Designing a nanobody against a Kazal-like domain-containing protein

The nanobody covers a surface of loops, strands and some helix on a Kazal-like domain-containing protein from Roseibacillus sp., where hydrophobic side chains lie among polar and charged ones. However plausible they look, all the structures and binding effects here are predicted, not measured.

Target sequence: MAAAAGVNILQQGKCLLEGECNTNADCDAADYCFSEDGCNRQGVCQPRPQFCTREFRPVCGCDGRTYSNACAAARAGVNVASEGECPLVRGP

Starting nanobody: QVQLVESGGGLVQVGGSLRLSCVVSGSISYIYMIGWYRQAPGKRREMVADIIDDGSTIYAGSVKGRFTISRDNAKKTSYLQMNNVKPEDTGVYYCRLMSAGIYWGQGTQVTVSS

Predicted complex (target, then binder):
Amino acid sequence: MAAAAGVNILQQGKCLLEGECNTNADCDAADYCFSEDGCNRQGVCQPRPQFCTREFRPVCGCDGRTYSNACAAARAGVNVASEGECPLVRGP
Amino acid sequence: QVQLVESGGGLVQVGGSLRLSCVVSGSISYIYMIGWYRQAPGKRREMVADIIDDGSTIYAGSVKGRFTISRDNAKKTSYLQMNNVKPEDTGVYYCRLMSAGIYWGQGTQVTVSS
Repeated sequence: MAAAAGVNILQQGKCLLEGECNTNADCDAADYCFSEDGCNRQGVCQPRPQFCTREFRPVCGCDGRTYSNACAAARAGVNVASEGECPLVRGP
Repeated sequence: QVQLVESGGGLVQVGGSLRLSCVVSGSISYIYMIGWYRQAPGKRREMVADIIDDGSTIYAGSVKGRFTISRDNAKKTSYLQMNNVKPEDTGVYYCRLMSAGIYWGQGTQVTVSS
């Protein structure tokens, strides 16, 4: 845990440090609960990007949807589960 | 692993200048966007400037004309030149990299004093 202000980061279901979050509901509407370590993890409120280019570099969001690029996922308030398009549940 | 290391933060007087650097290291195939965000105590982290792989730049209105973002793709580095700084520019400045994923640095403190 990286406690910059001397306030300890606690496990899920405990006190959150300033700016920390468990879900997007813990953040202002212009922010989302960002986690770089994957889905369903405690995160830090980060701004949603206001602008994205149309470049196609798809990512799979933690909501199971494919996004055209990481910016598009972040704009939707969704963390990236993996690079590339989402795998099919049971593909061909 | 991808690591972002910010440097250049510190104390600067109102009207002064400061240059921030963000060096990207580790396994990364492509840098789509790299930019700077800042967070003052008790406030949301906000976009300051972004630069895209085609050289296009995006600035928050509050810094346009005073700050300049650039990138050196060979060195995997982004720079933020901060000129004519104001007290409201005080905060922790974070480098953010966007490629297949989104990565954040640990931040560098900038304090504007009168």

Numbering is sequential along each chain, not by an antibody scheme. At the start, the nanobody's CDR1 and CDR2 loops meet target Phe51, Thr53, Glu55 and Arg57, while CDR3 rests against target Phe34, Pro49, Cys71 and Glu83. Its framework reaches target Asp28, Asp31, Phe34, Gln46 and Pro47.

Every replacement is in the nanobody. Each mutant is built on and compared with the reference, the best design so far, which is initially the starting nanobody.

1. What does Ser56Thr do in CDR2? Result: The mutant is a poorer predicted binder. Ser56 has no steady target contact, and with threonine's extra methyl group the complex cannot be modelled with confidence. The contacts do not explain the loss.

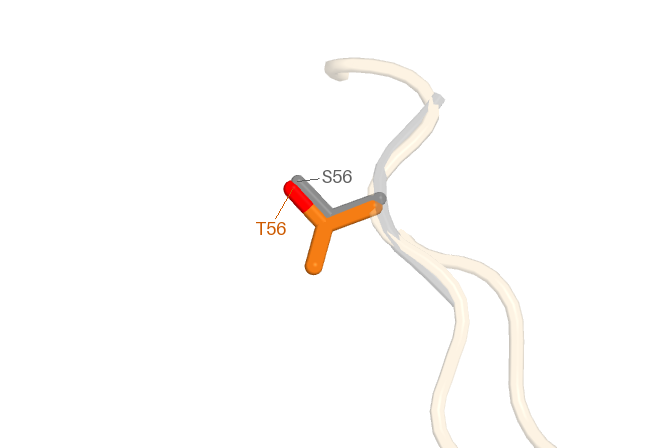
Ser56Thr is overlaid on the reference pose, with the old side chain gray and the new one orange; target residues, blue in close-ups, are too distant to appear. Each close-up shows one of several predicted models, with close polar atoms joined by dashes; the discussion ignores those that don't recur across predictions.

2. How do Tyr32Phe in CDR1 and Ile102Lys in CDR3 fare together? Result: The pair is inferior by the score. Tyr32 hydrogen-bonds to target Thr53 and lies against target Glu55, while Ile102 touches target Phe34. The mutant has no reliable pose; either the missing hydroxyl or a charge beside an aromatic ring could be responsible.

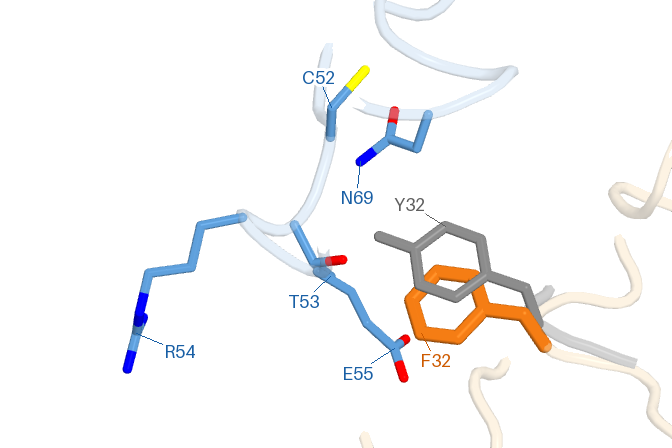
Tyr32Phe is overlaid on the reference pose near target Thr53, Glu55 and Asn69.

3. What follows from Tyr30Arg in CDR1 with Ile102Val? Result: This is a poorer predicted binder. Tyr30 rests on target Arg57, so an arginine here may be repelled, and valine offers target Phe34 less surface than isoleucine. The new pose is uncertain, and the two effects cannot be separated.

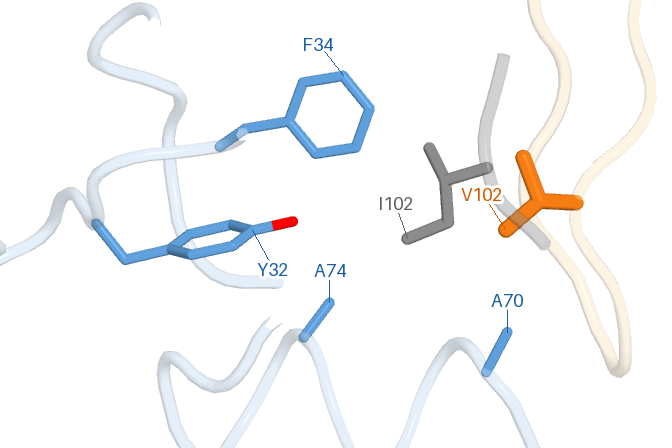
Ile102Val is shown with target Tyr32, Phe34, Ala70 and Ala74.

4. What happens with Arg96Val and Ala100Glu in CDR3? Result: By the score, the mutant is inferior. Arg96 has no steady target partner, but Ala100 touches target Glu83, where glutamate would bring two negative charges together. Repulsion is plausible, though the pose is unreliable and losing the arginine may also matter.

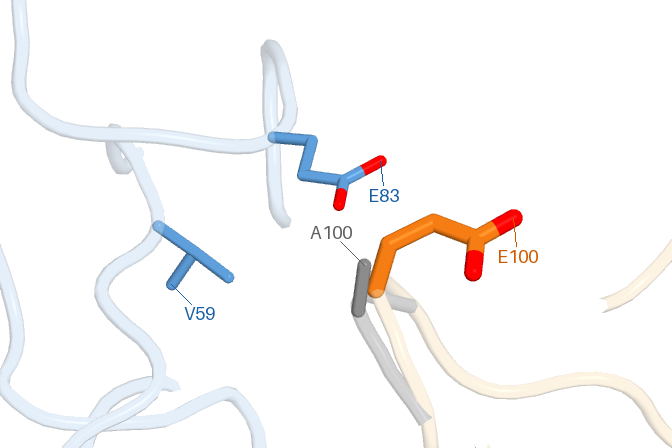
Ala100Glu is overlaid on the reference pose beside target Val59 and Glu83.

5. What do Ile28Val and Tyr30Phe do in CDR1? Result: The mutant is a better predicted binder and becomes the reference. Position 28 makes no steady contact before or after. Phe30 lies against target Arg57 as tyrosine does, suggesting that the ring suffices for this contact. Neither replacement can take the credit alone.

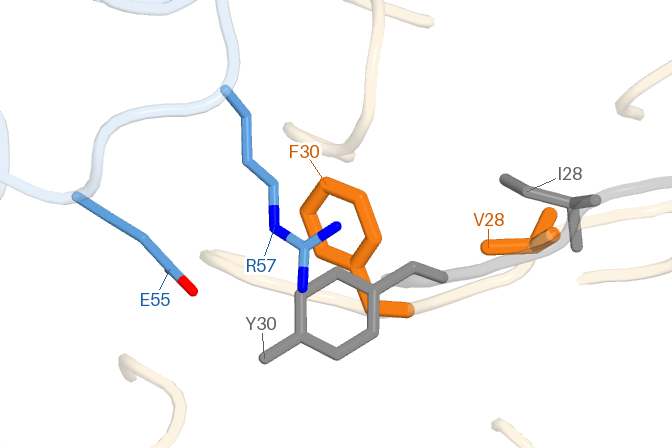
Tyr30Phe and Ile28Val are shown with target Glu55 and Arg57.

6. How does Tyr32Phe fare on its own? Result: It is far inferior by the score. In this reference, Tyr32 hydrogen-bonds to target Thr53, including its backbone, and to target Asn69. Phenylalanine keeps the ring but lacks the hydroxyl, and no dependable pose emerges. A large ring in this polar spot probably needs hydrogen bonds to secure it.

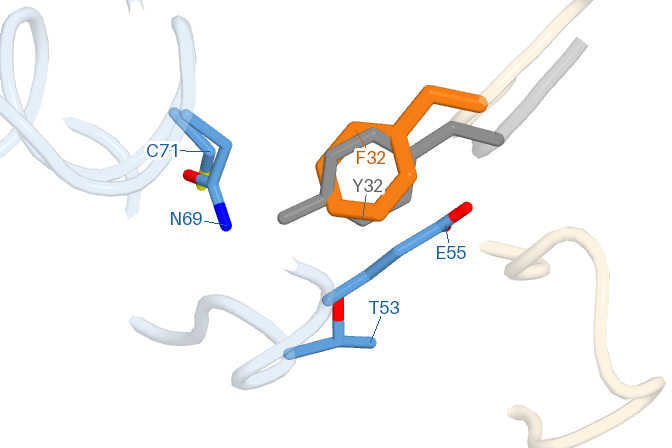
Tyr32Phe appears among target Thr53, Glu55, Asn69 and Cys71.

7. What is the effect of Phe30Met? Result: The mutant is a far poorer predicted binder. A flexible chain replaces the ring lying on target Arg57, and the nanobody's placement becomes uncertain. Arginine's flat, charged end interacts well with aromatic faces, which may be what methionine fails to supply.

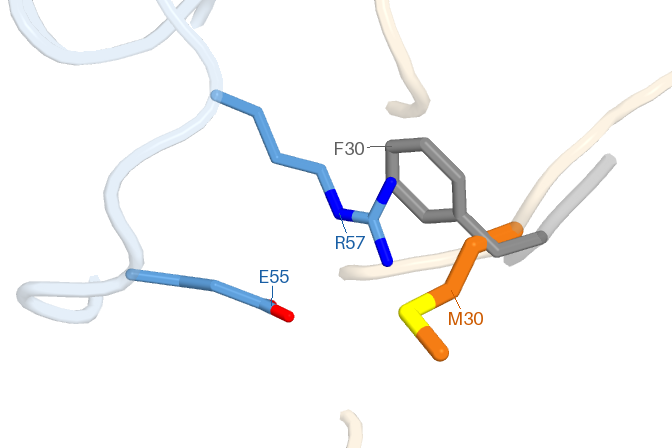
Phe30Met is overlaid on the reference pose beside target Glu55 and Arg57.

8. What does Met33Gln change in CDR1? Result: It is superior by the score and is carried forward. Met33 only grazes target Phe51, whereas Gln33 hydrogen-bonds to the backbone of target Phe51 and Thr53. Glutamine is similar in length to methionine, but its amide can both donate and accept hydrogen bonds, which likely suits the exposed backbone of this loop.

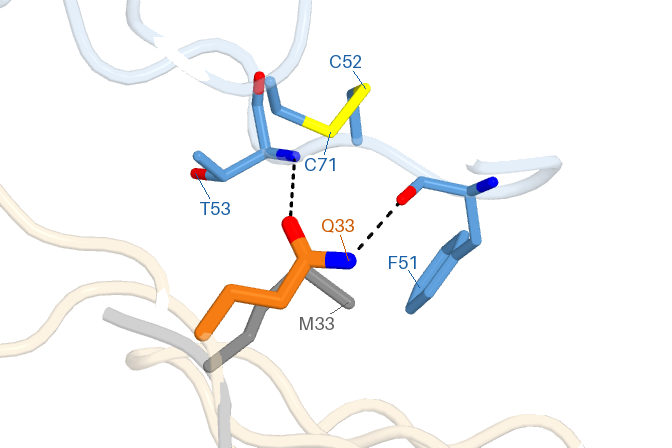
Met33Gln is shown with target Phe51, Cys52, Thr53 and Cys71.

9. What comes of Asp50Phe in CDR2? Result: This mutant is far inferior by the score. Asp50 makes only marginal contact with target Phe51. Two phenyl rings could in principle stack, but the mutant has no trustworthy pose, so there may be too little room for the added bulk.

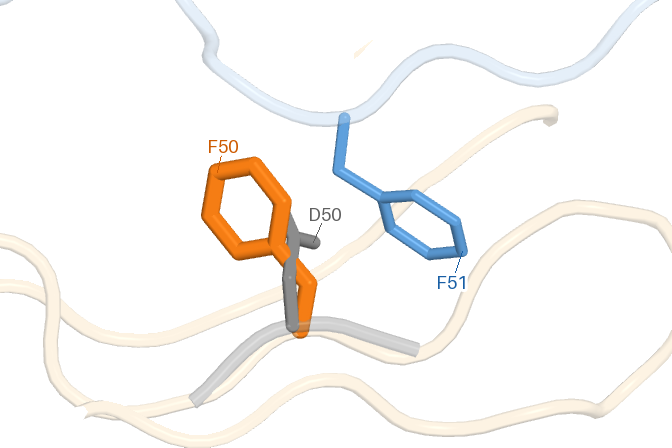
Asp50Phe is overlaid on the reference pose next to target Phe51.

10. How does Met98Ile fare in CDR3? Result: It gives a better predicted binder, the new reference. Met98 touches target Pro49 and Cys71; Ile98 keeps only the latter. Elsewhere, nanobody Tyr32 gains contact with target Glu55, and nanobody Asp53 gains a hydrogen bond to target Thr53. The shorter, branched side chain may let the neighboring loops settle closer.

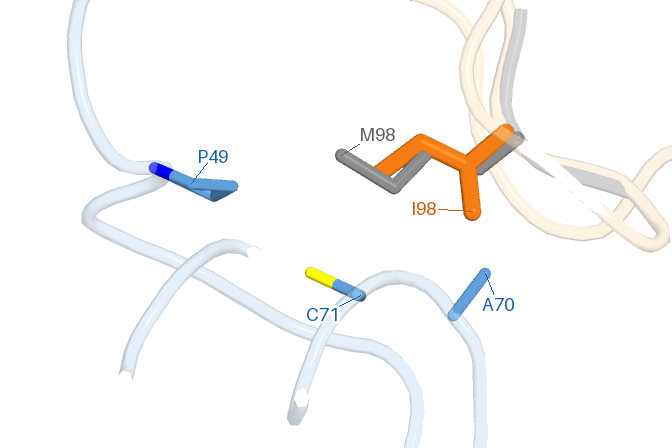
Met98Ile appears with target Pro49, Ala70 and Cys71.

11. What does Asp50Tyr do? Result: The mutant is a far poorer predicted binder. Asp50 still just brushes target Phe51, and tyrosine leaves the pose unresolved. Both aromatic replacements fare badly, suggesting either crowding or a role for the aspartate that its target contacts do not reveal.

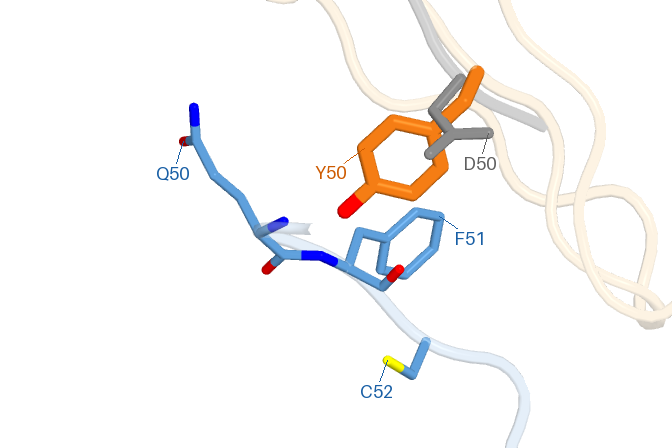
Asp50Tyr is overlaid on the reference pose near target Gln50, Phe51 and Cys52.

12. What happens when Ile52Tyr in CDR2 joins Ala100Asn in CDR3? Result: By the score, the pair is far inferior. Ile52 sits against target Phe51 and Thr53, and Ala100 against target Glu83. Both new side chains are larger and more polar and might disturb a close fit, but the pose is uncertain and neither can be singled out.

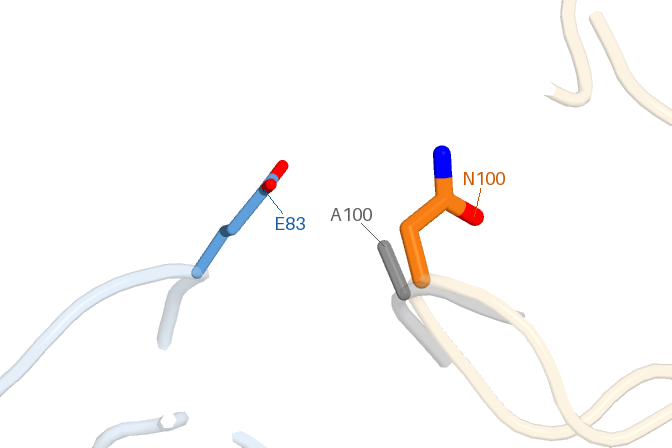
Ala100Asn is overlaid on the reference pose beside target Glu83.

13. What is the effect of Ser29Asn in CDR1? Result: The mutant is about level by the score, so the reference stays. Neither serine nor asparagine holds a steady target contact, consistent with a mild polar exchange outside the interface.

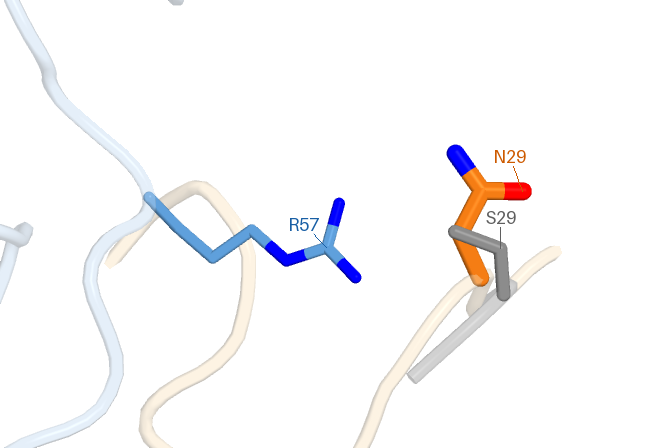
Ser29Asn is shown with target Arg57.

14. How do Ser29Ile in CDR1 and Thr57Ile in CDR2 fare? Result: They make a far poorer predicted binder. Position 29 still has no steady contact, and position 57 loses only a faint touch on target Phe51. Such small contact changes do not explain so large a loss.

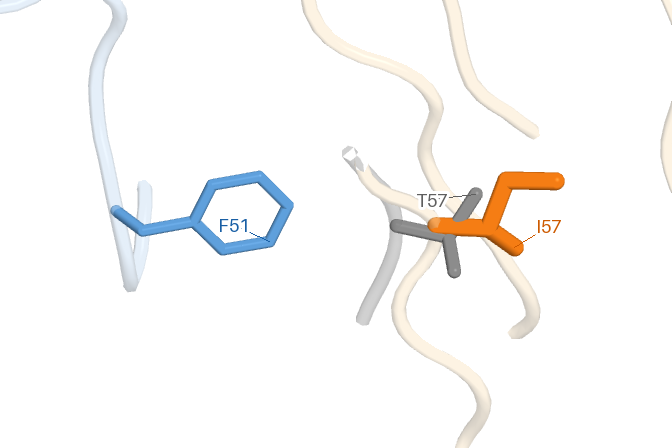
Thr57Ile is shown with target Phe51.

15. What does Tyr32Leu do? Result: It is superior by the score and enters the reference. Tyr32 by now hydrogen-bonds to target Arg57 and lies against target Thr53, Glu55 and Arg57. Leucine gives up the bond but keeps that packing and adds target Asn69, while nanobody Gln33 gains contact with target Thr53 and Cys71. A hydroxyl is therefore not essential here; the smaller side chain probably lets its neighbor fit more closely.

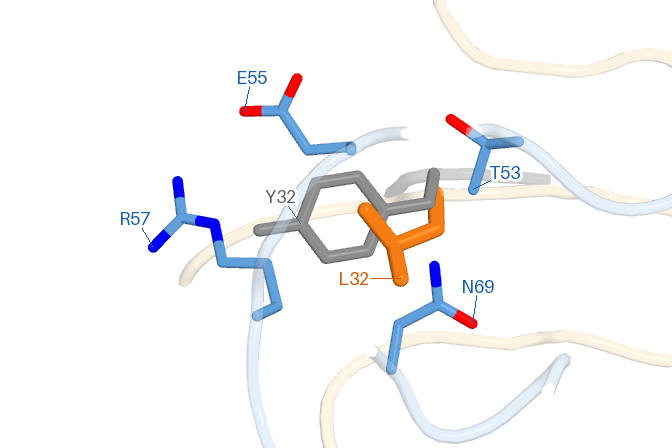
Tyr32Leu appears among target Thr53, Glu55, Arg57 and Asn69.

16. What follows from Leu32Phe? Result: The mutant is a poorer predicted binder. Phe32 still meets target Thr53, Glu55 and Arg57 but loses target Asn69, and nanobody Gln33 loses its packing against target Thr53 and Cys71. This reversal supports the inference that leucine's size and shape matter more than hydrophobicity alone.

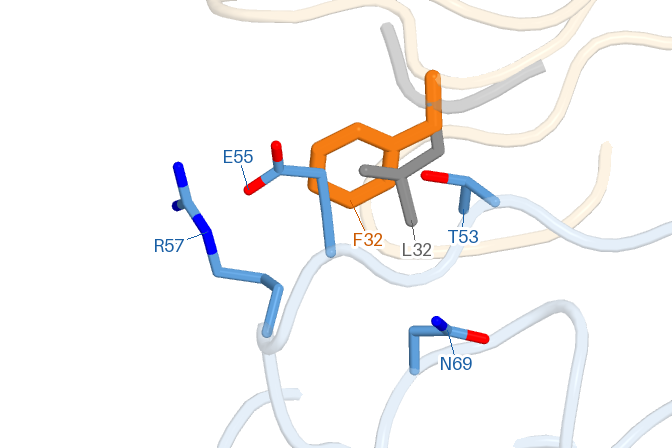
Leu32Phe appears among target Thr53, Glu55, Arg57 and Asn69.

17. What do Phe30Asn and Gln33Glu do together? Result: The mutant is far inferior by the score. Asparagine removes the ring from target Arg57. Charged glutamate, unlike glutamine, has no side-chain hydrogen to donate to the target backbone at Phe51 or Thr53. Either could be costly, and there is no reliable pose to inspect.

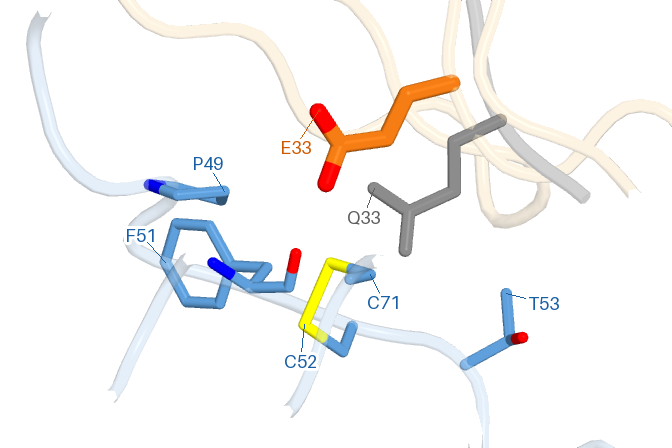
Gln33Glu is shown with target Pro49, Phe51, Cys52, Thr53 and Cys71.

18. How does Gly101Lys fare in CDR3? Result: It is a comparable predicted binder and is not kept. Gly101 scarcely reaches target Ala70, while lysine lies against target Val80. The added contact brings no evident benefit, perhaps because it is peripheral.

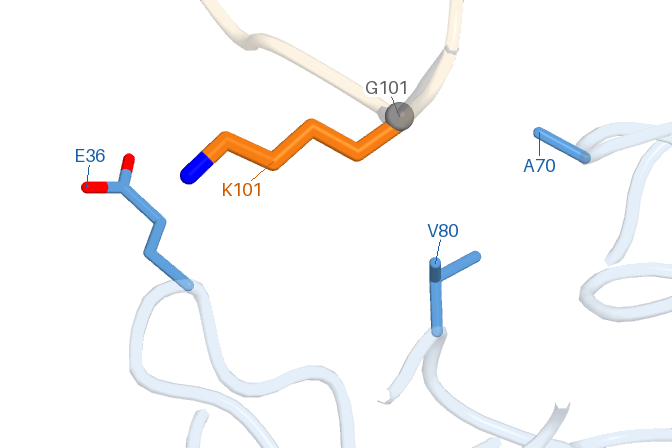
Gly101Lys is shown with target Glu36, Ala70 and Val80.

19. What comes of Gly101His with Ile102Thr? Result: The pair is roughly equal by the score, leaving the reference unchanged. His101 reaches target Val80. Thr102 keeps isoleucine's contact with target Phe34 but loses target Ala70 and Ala74. Packing also lapses between nanobody Leu32 and target Arg57, and between nanobody Gln33 and target Thr53. Gains and losses may cancel, or each may matter little.

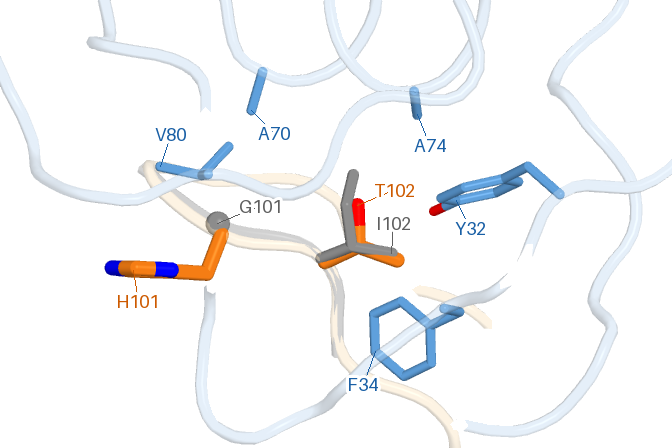
Ile102Thr and Gly101His appear with target Phe34, Ala70, Ala74 and Val80.

The best design overall is mutant 15, which carries Ile28Val, Tyr30Phe, Tyr32Leu, Met33Gln and Met98Ile. It is a far better predicted binder than the start, and its interface is modelled with confidence.

Final nanobody: QVQLVESGGGLVQVGGSLRLSCVVSGSVSFILQIGWYRQAPGKRREMVADIIDDGSTIYAGSVKGRFTISRDNAKKTSYLQMNNVKPEDTGVYYCRLISAGIYWGQGTQVTVSS

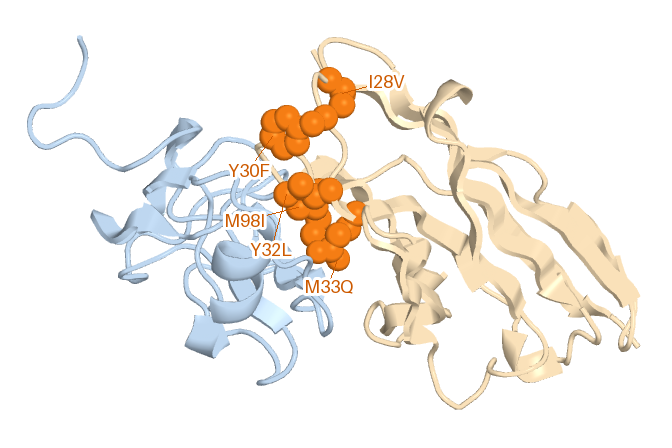
The whole final complex shows the target in pale blue and the nanobody in pale orange, with side chains that differ from the start as orange spheres.

The predictions favor a close fit of CDR1 to the target loop from Phe51 to Arg57. On the nanobody, that means an aromatic ring at position 30 against target Arg57, leucine at 32 beside target Thr53 and Asn69, and a neutral glutamine at 33 bonding to the target backbone. In CDR3, they favor isoleucine at 98 against target Ala70 and Cys71.

Unchanged residues complete the modelled interface. Nanobody Ile52 and Ile58 cover target Phe51, while nanobody Ile102 and Trp104 cover target Phe34. In the framework, Arg44 forms salt bridges with target Asp28 and Asp31, Arg45 hydrogen-bonds to target Gln46, and Tyr37 rests on target Pro47, although no mutant tests these framework positions.

The predictions argue against phenylalanine at nanobody position 32, methionine at 30 and aromatic bulk at 50. With less certainty, since the evidence comes from paired replacements, they also favor keeping position 100 small and avoiding charge at 30, 33 and 102.